The starting design was a nanobody set against an N-acetyltransferase domain-containing protein from the Terrabacteria group, and it made most of its contacts through CDR3.

Target sequence: MNNYEIIFESENILYIKINESLINDYLIMVNDPEVQKGISRKAKIYTHEQELEWVKEKLNEDATIFSMIEKETNEYIGNVEIMDIIENVGEIGIAITPLKQNKHYGQEAMKSIINYALNIMNLENVDLNVYKTNPRAIHCYEKVGFIRDGVGKTEEDIHMIYKK

Starting nanobody: QVQLQESGGGLEQPGGSLRLSCATSGVNFDYYLMGWYRQAPGKQRELVATFYSGGSTKYADFVEGRFTISRDNAKNTVYLQMNGLRPEDTAVYYCHALLKPYNEYFEREYWGQGTQVTVSS

Backbone model:
Amino acid sequence: MNNYEIIFESENILYIKINESLINDYLIMVNDPEVQKGISRKAKIYTHEQELEWVKEKLNEDATIFSMIEKETNEYIGNVEIMDIIENVGEIGIAITPLKQNKHYGQEAMKSIINYALNIMNLENVDLNVYKTNPRAIHCYEKVGFIRDGVGKTEEDIHMIYKK
Amino acid sequence: QVQLQESGGGLEQPGGSLRLSCATSGVNFDYYLMGWYRQAPGKQRELVATFYSGGSTKYADFVEGRFTISRDNAKNTVYLQMNGLRPEDTAVYYCHALLKPYNEYFEREYWGQGTQVTVSS
């Protein structure tokens, strides 16, 4: 029985619409202190009620955000999204739950969202911002084909653009 | 949904003063910085001033001590006090924020619609 609305897939990952059945998985991911270092300048504790509201709002906006499910185990991997589109360039955001890190899922997901952005959404390109203090993420993005091209949202961030 | 609303623009004489306000409304959020950019006709948008959540500030060189940025935390409002106005300060002034609303995993940039400042020549 298919409990998810599958939007696309890659070798090891299903990309589904976000949904309420994953709220406990979302909470584990976003409340993890190491995950938060890559996505937030300030520590924060999310509640179940907040995540329920988040899911409803993102679905109502028809936001370009996908939950990632590991094909082999049917376990939650993380989320990937196109956060903003400015001059036909989409900004990518990604977070991976701790137990699924260091399995190359970041690289696979980035390649897949790039393909979705360029070929399904017909965007001109994609970019991202990454904290200077996150060298593992920077390495991951460089392996995928991103290049550093300047200061990001602040002097503490690096802006990276995909080299087509 | 987070919204930024500017006010306080208008017509002023050289040497005069204006105070711009930018109120933030919507869901609860953490802010990291708020500030002001401006765009004159035929020019690129440029930074004017930034107020960081830790209380530090940064100003573009052209400000030359004439403008002061401040924030009222209780009102979620940032201000730009503009003194000694010159004709070259004529531009649309945009509020800018880097925030993290409770309904977002990632930091997001927000921009206001702009408020016109005109300094007569």
């Amino acid at each position: 029985m298919n409990n998810y609305e599958i939007i696309f897939e890659s070798e090891n990952i299903l990309y589904i619409k976000i949904n309420e059945s994953l709220i406990n998985d979302y909470l584990i991911m976003v409340n993890d202190p190491e995950v938060q270092k890559g996505i937030s300048r300030k520590a924060k504790i999310y509640t179940h009620e907040q995540e329920l509201e988040w899911v409803k709002e993102k679905l109502n906006e028809d936001a370009t955000i996908f939950s990632m499910i590991e094909k082999e185990t049917n376990e939650y991997i993380g989320n990937v999204e196109i956060m903003d589109i400015i001059e036909n360039v989409g900004e990518i955001g990604i977070a991976i739950t701790p137990l699924k890190q260091n399995k190359h899922y970041g690289q696979e997901a980035m390649k897949s969202i790039i393909n979705y952005a360029l070929n399904i959404m017909n965007l001109e390109n994609v970019d991202l911002n990454v904290y200077k203090t996150n060298p593992r993420a920077i390495h991951c993005y460089e392996k995928v084909g991103f290049i550093r091209d300047g200061v990001g949202k602040t002097e503490e961030d690096i802006h990276m653009i995909y080299k087509k | 949904q987070v919204q930024l609303q500017e006010s306080g623009g208008g017509l002023e004489q050289p040497g005069g003063s204006l105070r711009l306000s930018c109120a933030t409304s919507g869901v609860n959020f953490d802010y990291y910085l708020m500030g002001w950019y401006r765009q004159a006709p035929g020019k690129q948008r440029e930074l004017v001033a930034t107020f960081y959540s830790g209380g530090s500030t940064k100003y573009a060189d052209f400000v030359e001590g004439r403008f002061t940025i401040s924030r009222d935390n209780a009102k979620n409002t940032v201000y730009l006090q503009m003194n000694g106005l010159r004709p070259e300060d004529t531009a649309v002034y945009y509020c800018h924020a880097l925030l993290k609303p409770y309904n977002e995993y990632f930091e997001r940039e927000y921009w206001g619609q702009g408020t016109q400042v005109t300094v007569s020549s």

All the structures here were computed, and the effect of each edit was inferred from a predicted interface, never measured. Residues are numbered sequentially along each chain, without an antibody numbering scheme.

In the middle of CDR3, the nanobody's Tyr105 lay against the target's helical residues Val30, Glu51 and Trp54, while Phe106 rested on target Ile39 and strand residues including Met83 and Ile94. On either side, Glu104 formed a salt bridge with target Lys58, and Glu107 formed one with target Arg41. CDR1 and CDR2 touched the edges of the site.

E104Y was a large loss for predicted binding. In the starting design, CDR3's Glu104 had paired with target Lys58 and made a backbone hydrogen bond to target Tyr46, though it also sat near the like-charged target Glu81. With tyrosine there, the nanobody could not be placed reliably, so there were no new contacts to read. Losing the charge, adding a bulky ring, or both may have been responsible.

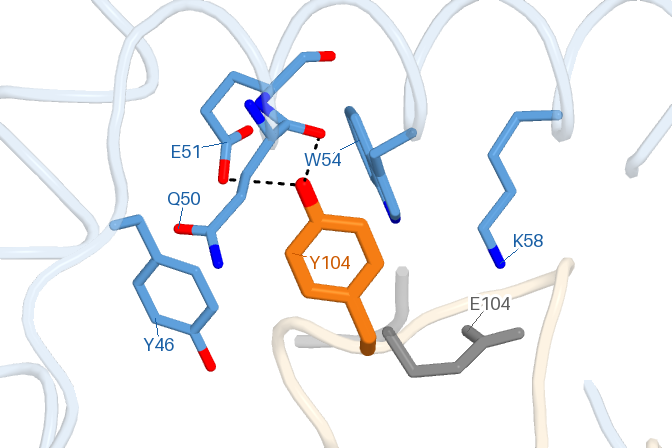
E104Y beside target Tyr46, Trp54 and Lys58, with the old side chain in gray, the new one in orange and target residues in blue. Throughout, dashed lines are the polar contacts of just the one model drawn; some don't hold up in repeat predictions, and the text doesn't count them.

Honestly, the E104D+Y105W mutant looked like an improvement in the prediction, and it became the current lead. The shorter Asp104 kept the links to target Lys58 and Tyr46 but was no longer close to Glu81. Trp105 preserved the tyrosine's packing and its hydrogen bond to target Glu51, and also reached target Tyr26, Met29, Tyr46 and Asn79. Nearby, the nanobody's Tyr102 and Asn103 picked up contacts too.

A larger ring plausibly filled this aromatic, partly greasy pocket better, while the shorter acid may have eased repulsion. The edits came together, so neither can take the credit alone.

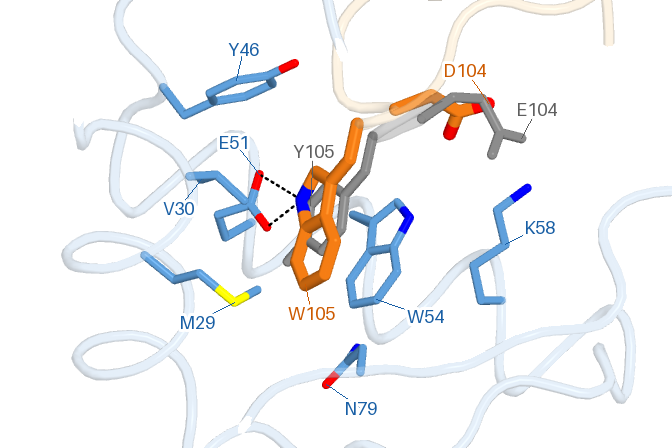
E104D+Y105W among target Met29, Val30, Tyr46, Glu51, Trp54, Lys58 and Asn79.

Following Y32G, the nanobody was predicted to bind much more tightly. CDR1's Tyr32 had leaned on target Arg41 and Lys42, and glycine made no lasting contact. Its neighbor Tyr31, however, now packed against target Ser40 and Lys44 and hydrogen-bonded to the backbone of Arg41. Removing a ring, or loosening the backbone, seems to have let CDR1 settle onto this target loop, even though Tyr102 and Asn103 gave up some contacts. The current lead now carried E104D+Y105W+Y32G.

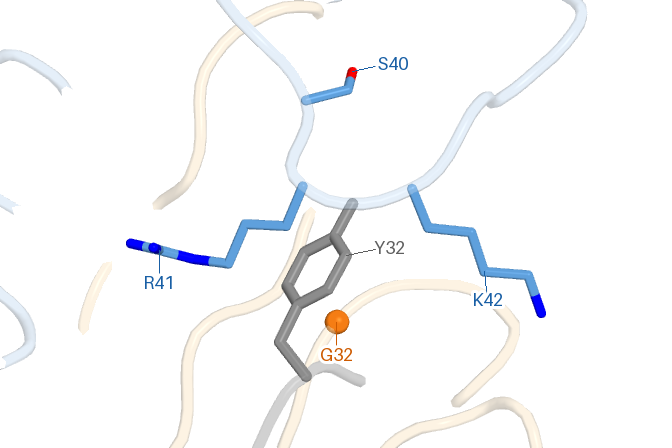
Y32G next to target Ser40, Arg41 and Lys42.

R108Q was binding-neutral in the model and was not carried forward. CDR3's Arg108 had packed on target Met83 and hydrogen-bonded to its backbone, while sitting near the positive target Lys58. Glutamine removed that charge pairing but only grazed Met83. The two effects may have cancelled, or neither mattered much.

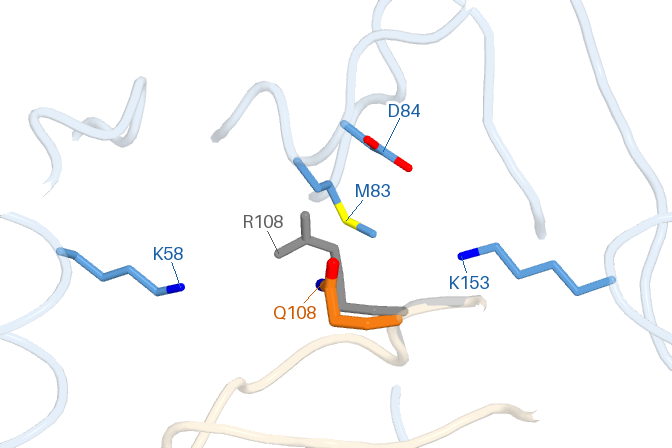
R108Q with target Lys58, Met83, Asp84 and Lys153.

The S53T+E109Y mutant looked like a big step backward in the prediction. In CDR2, Ser53 had brushed target Lys42, and threonine brushed Arg41 instead. In CDR3, Tyr109 kept the glutamate's packing on target Lys153 and added a backbone hydrogen bond to target Asp84. Neither change looked harmful locally, but the nanobody's Tyr31 lost its hold on target Ser40, Arg41 and Lys44. That may have outweighed the new contacts, though which edit caused it was unclear.

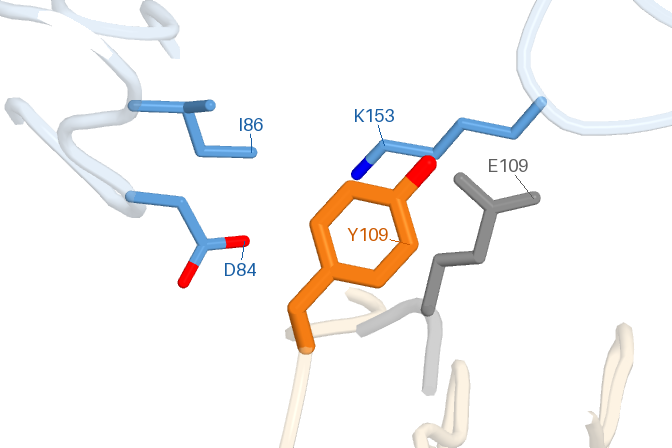
E109Y near target Asp84, Ile86 and Lys153.

After R108V, the nanobody was expected to bind far less tightly. Arginine's contacts with target Met83 had no readable replacement, because the variant had no dependable pose. Glutamine had given up most of those contacts harmlessly, so their loss was an unlikely explanation. Valine is short, nonpolar and branched next to the backbone, which may have suited this part of CDR3 poorly.

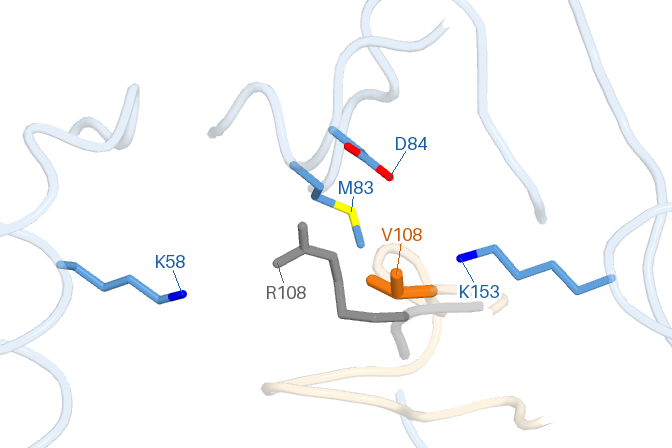
R108V laid onto the earlier design's pose, with target Lys58, Met83, Asp84 and Lys153.

G54D+E109Q came out neutral for predicted binding, leaving the current lead in place. CDR2's Gly54 had hardly touched target Lys42, whereas aspartate formed a salt bridge with it. Gln109 packed on target Lys153 as glutamate had. A salt bridge at the rim may be worth little when it competes with water, or its benefit may have been offset by removing the charge at 109.

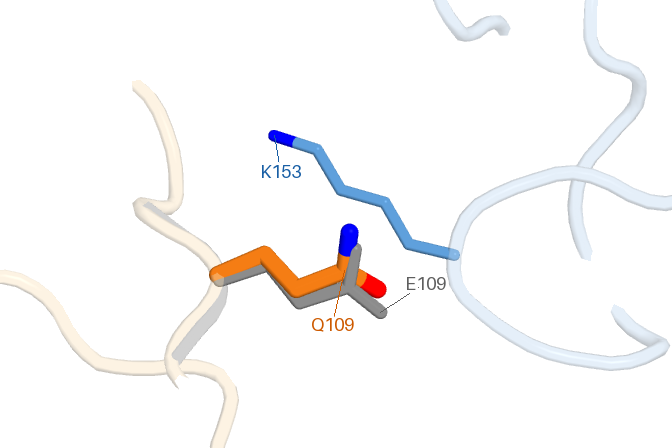
E109Q beside target Lys153.

Honestly, the R108K mutant looked like a wash in the model, and the current lead kept its arginine. Lysine stayed near the like-charged target Lys58 and lost both the packing and the hydrogen bond at Met83, with no apparent cost. Together with glutamine and valine, this suggested that position 108 needed a long, flexible, polar side chain more than any particular contact.

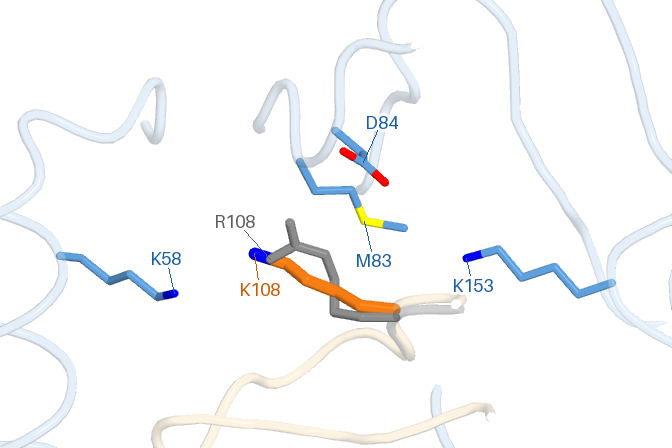
R108K with target Lys58, Met83, Asp84 and Lys153.

Following G54H+L98N, predicted binding was much weaker. His54 found no stable partner where glycine had skimmed target Lys42. At the base of CDR3, Asn98 kept leucine's contact with target Lys153 and added Thr154. Elsewhere, Tyr31 came away from target Ser40 and Arg41, and Lys100 lost its hydrogen bond to the backbone of target Ile39. Either edit could have unsettled the grip on this stretch of the target.

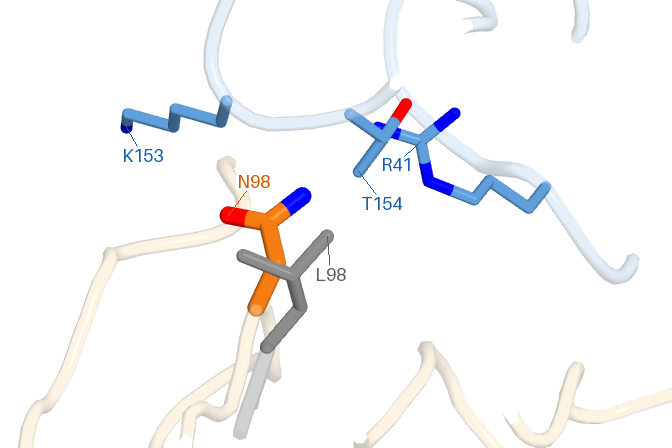
L98N near target Arg41, Lys153 and Thr154.

E107N was a heavy loss for modelled binding. CDR3's Glu107 had tied separate parts of the target together, with packing and a salt bridge at Arg41, a hydrogen bond to Tyr131 and a backbone hydrogen bond to Lys153. The asparagine variant had no reliable placement. Being shorter and uncharged, asparagine could not form the salt bridge and probably struggled to reach Tyr131.

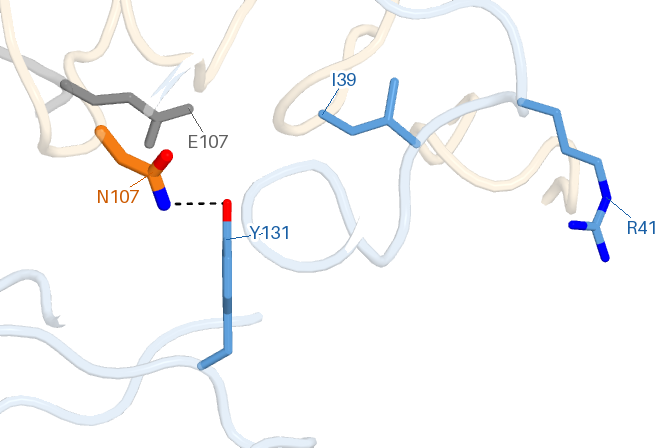
E107N facing target Ile39, Arg41 and Tyr131.

The N103S+R108V mutant looked like a major step backward in the model. In CDR3, Asn103 had packed on target Tyr46 and Gln50 and hydrogen-bonded to Glu53, while Arg108 had lain on target Met83. No trustworthy pose emerged for the pair. R108V had done the same alone, so this variant said little about serine at 103 except that it offered no rescue.

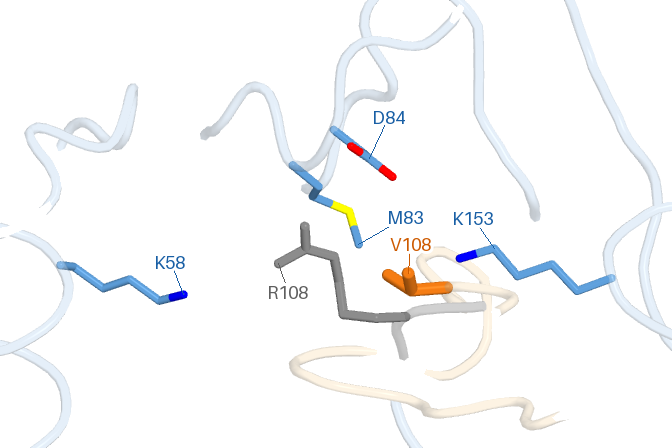
R108V from N103S+R108V, laid onto the earlier design's pose with target Lys58, Met83, Asp84 and Lys153.

With L98Q+D104E, the nanobody was predicted to bind far less tightly. Gln98 still packed on target Lys153. The restored Glu104 kept the links to target Tyr46 and Lys58 and even added a hydrogen bond to Trp54. Yet Glu107 lost its backbone bond to target Lys153, and Tyr31 again left Ser40 and Arg41. A polar residue at 98 or a longer acid at 104 may have shifted the loops, but the pair could not be separated.

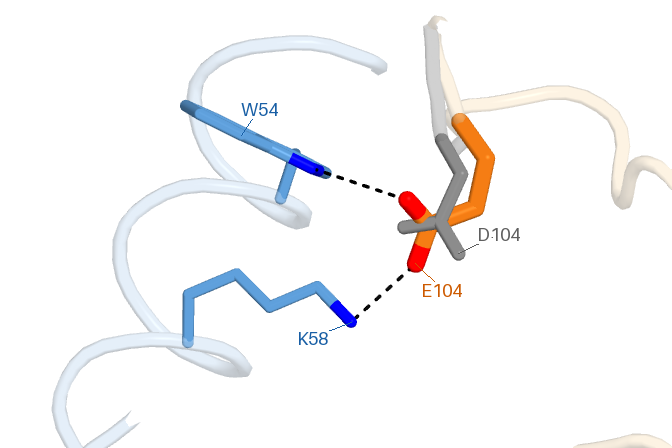
D104E beside target Trp54 and Lys58.

E107P was a large loss for predicted binding. The variant yielded no credible pose in place of glutamate's network with target Arg41, Tyr131 and Lys153. Proline removes the acid and the backbone NH and also restricts the loop's shape. Since asparagine had fared poorly as well, the missing carboxylate was the simplest shared explanation.

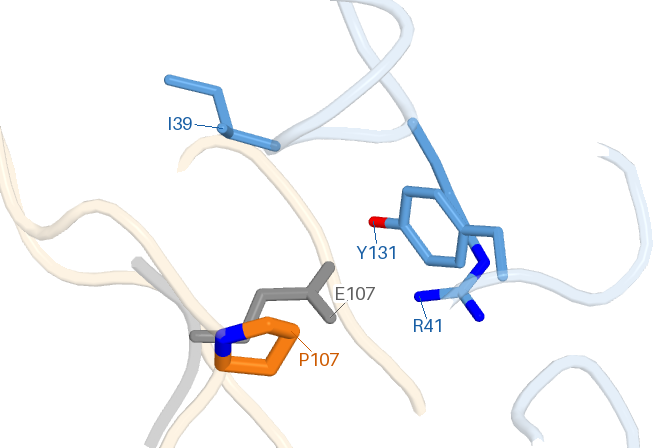
E107P facing target Ile39, Arg41 and Tyr131.

Honestly, the S53G mutant looked like a step backward in the prediction. Glycine brushed target Lys42 just as serine had, so the local contact explained nothing. Farther away, the nanobody's Leu33 met target Arg41, its Tyr52 met Glu156, and its own Lys58 paired with Glu155, while Tyr31 lost Ser40 and Arg41. Serine may have helped hold CDR2 in a shape compatible with Tyr31's position.

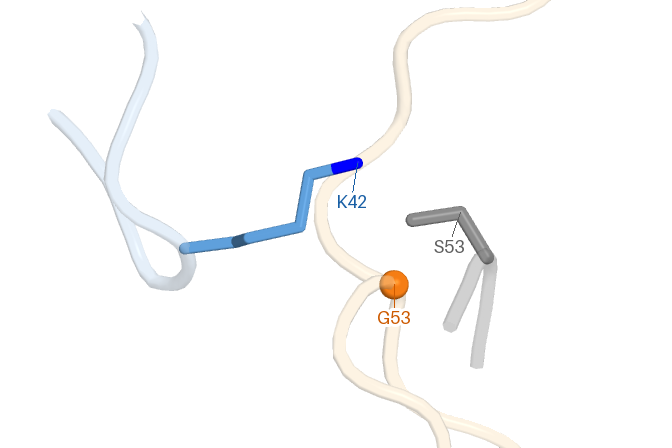
S53G next to target Lys42.

Following G54P, the nanobody was expected to bind less tightly. Proline packed against target Lys42 more fully than glycine had, and the nanobody's Lys58 and Lys100 gained contacts with target Glu155 and Ser40, respectively. Once more, Tyr31 let go of Ser40 and Arg41. A rigid residue in this CDR2 turn may have nudged the nanobody into a less favorable seat.

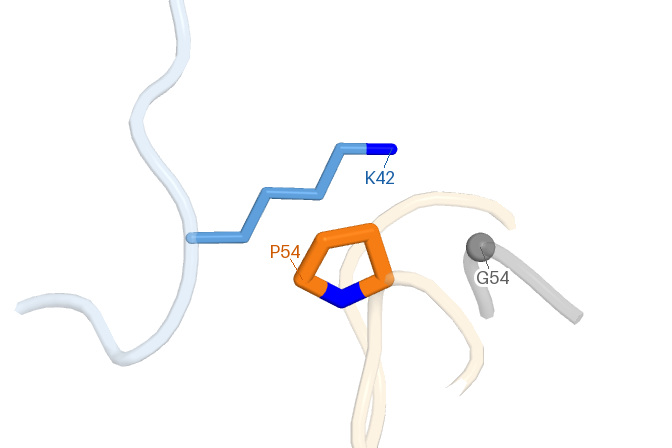
G54P next to target Lys42.

G54Y+E109L was a steep loss for computed binding. Tyr54 packed on and hydrogen-bonded to target Glu156, in place of glycine's faint contact with Lys42. Leu109 only grazed target Lys153, where glutamate had packed. The nanobody's Tyr52 and Tyr102 gained contacts, but Tyr31 lost Ser40, Arg41 and Lys44. The pose appeared to have shifted at CDR1's expense, and either edit could have driven it.

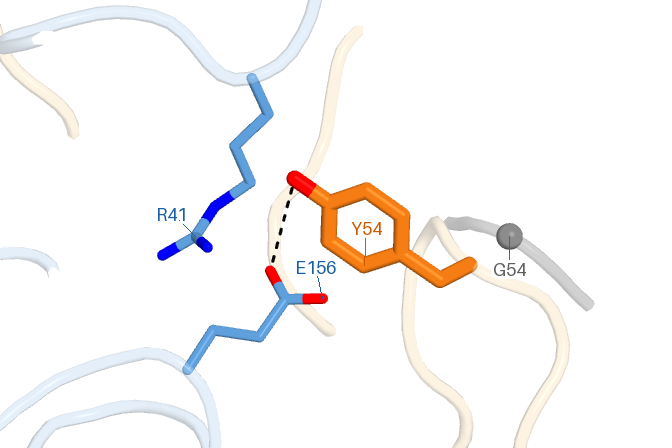
G54Y with target Arg41 and Glu156, the old binder laid onto the new pose.

The best design overall was Y32G+E104D+Y105W, which had a confidently modelled interface and was predicted to bind much better than the start.

Final nanobody: QVQLQESGGGLEQPGGSLRLSCATSGVNFDYGLMGWYRQAPGKQRELVATFYSGGSTKYADFVEGRFTISRDNAKNTVYLQMNGLRPEDTAVYYCHALLKPYNDWFEREYWGQGTQVTVSS

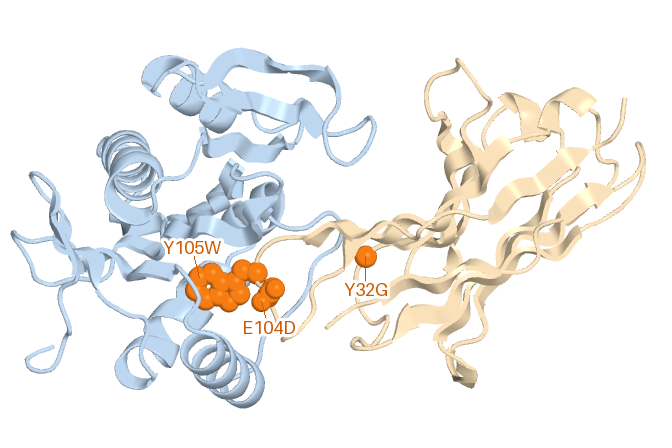
The final complex, with the target in pale blue, the nanobody in pale orange and the side chains that differ from the start as orange spheres.

For this target, the predictions favored a CDR3 with an aromatic center flanked by acids. That meant tryptophan at 105 in the pocket around target Met29, Val30 and Trp54, and Phe106, never varied, over target Ile39 and the strands. Aspartate at 104 faced target Lys58, although its benefit was not separated from tryptophan's, and glutamate at 107 joined target Arg41 and Tyr131. Position 108 accepted arginine, lysine or glutamine. Tyrosine at 104, asparagine or proline at 107, and valine at 108 were the edits most clearly worth avoiding.

Outside CDR3, the predictions favored glycine at 32, with Tyr31 lying along the target loop from Ser40 to Lys44. Every later variant that lost ground but still had a readable pose lost Tyr31's contacts with Ser40 and Arg41, whatever it gained elsewhere. Ser53 and Leu98 were safest left alone, and rings at 54 or hydrophobic residues at 109 appeared only in weaker predictions, mostly alongside another edit. New contacts at the rim never made up for a loosened Tyr31.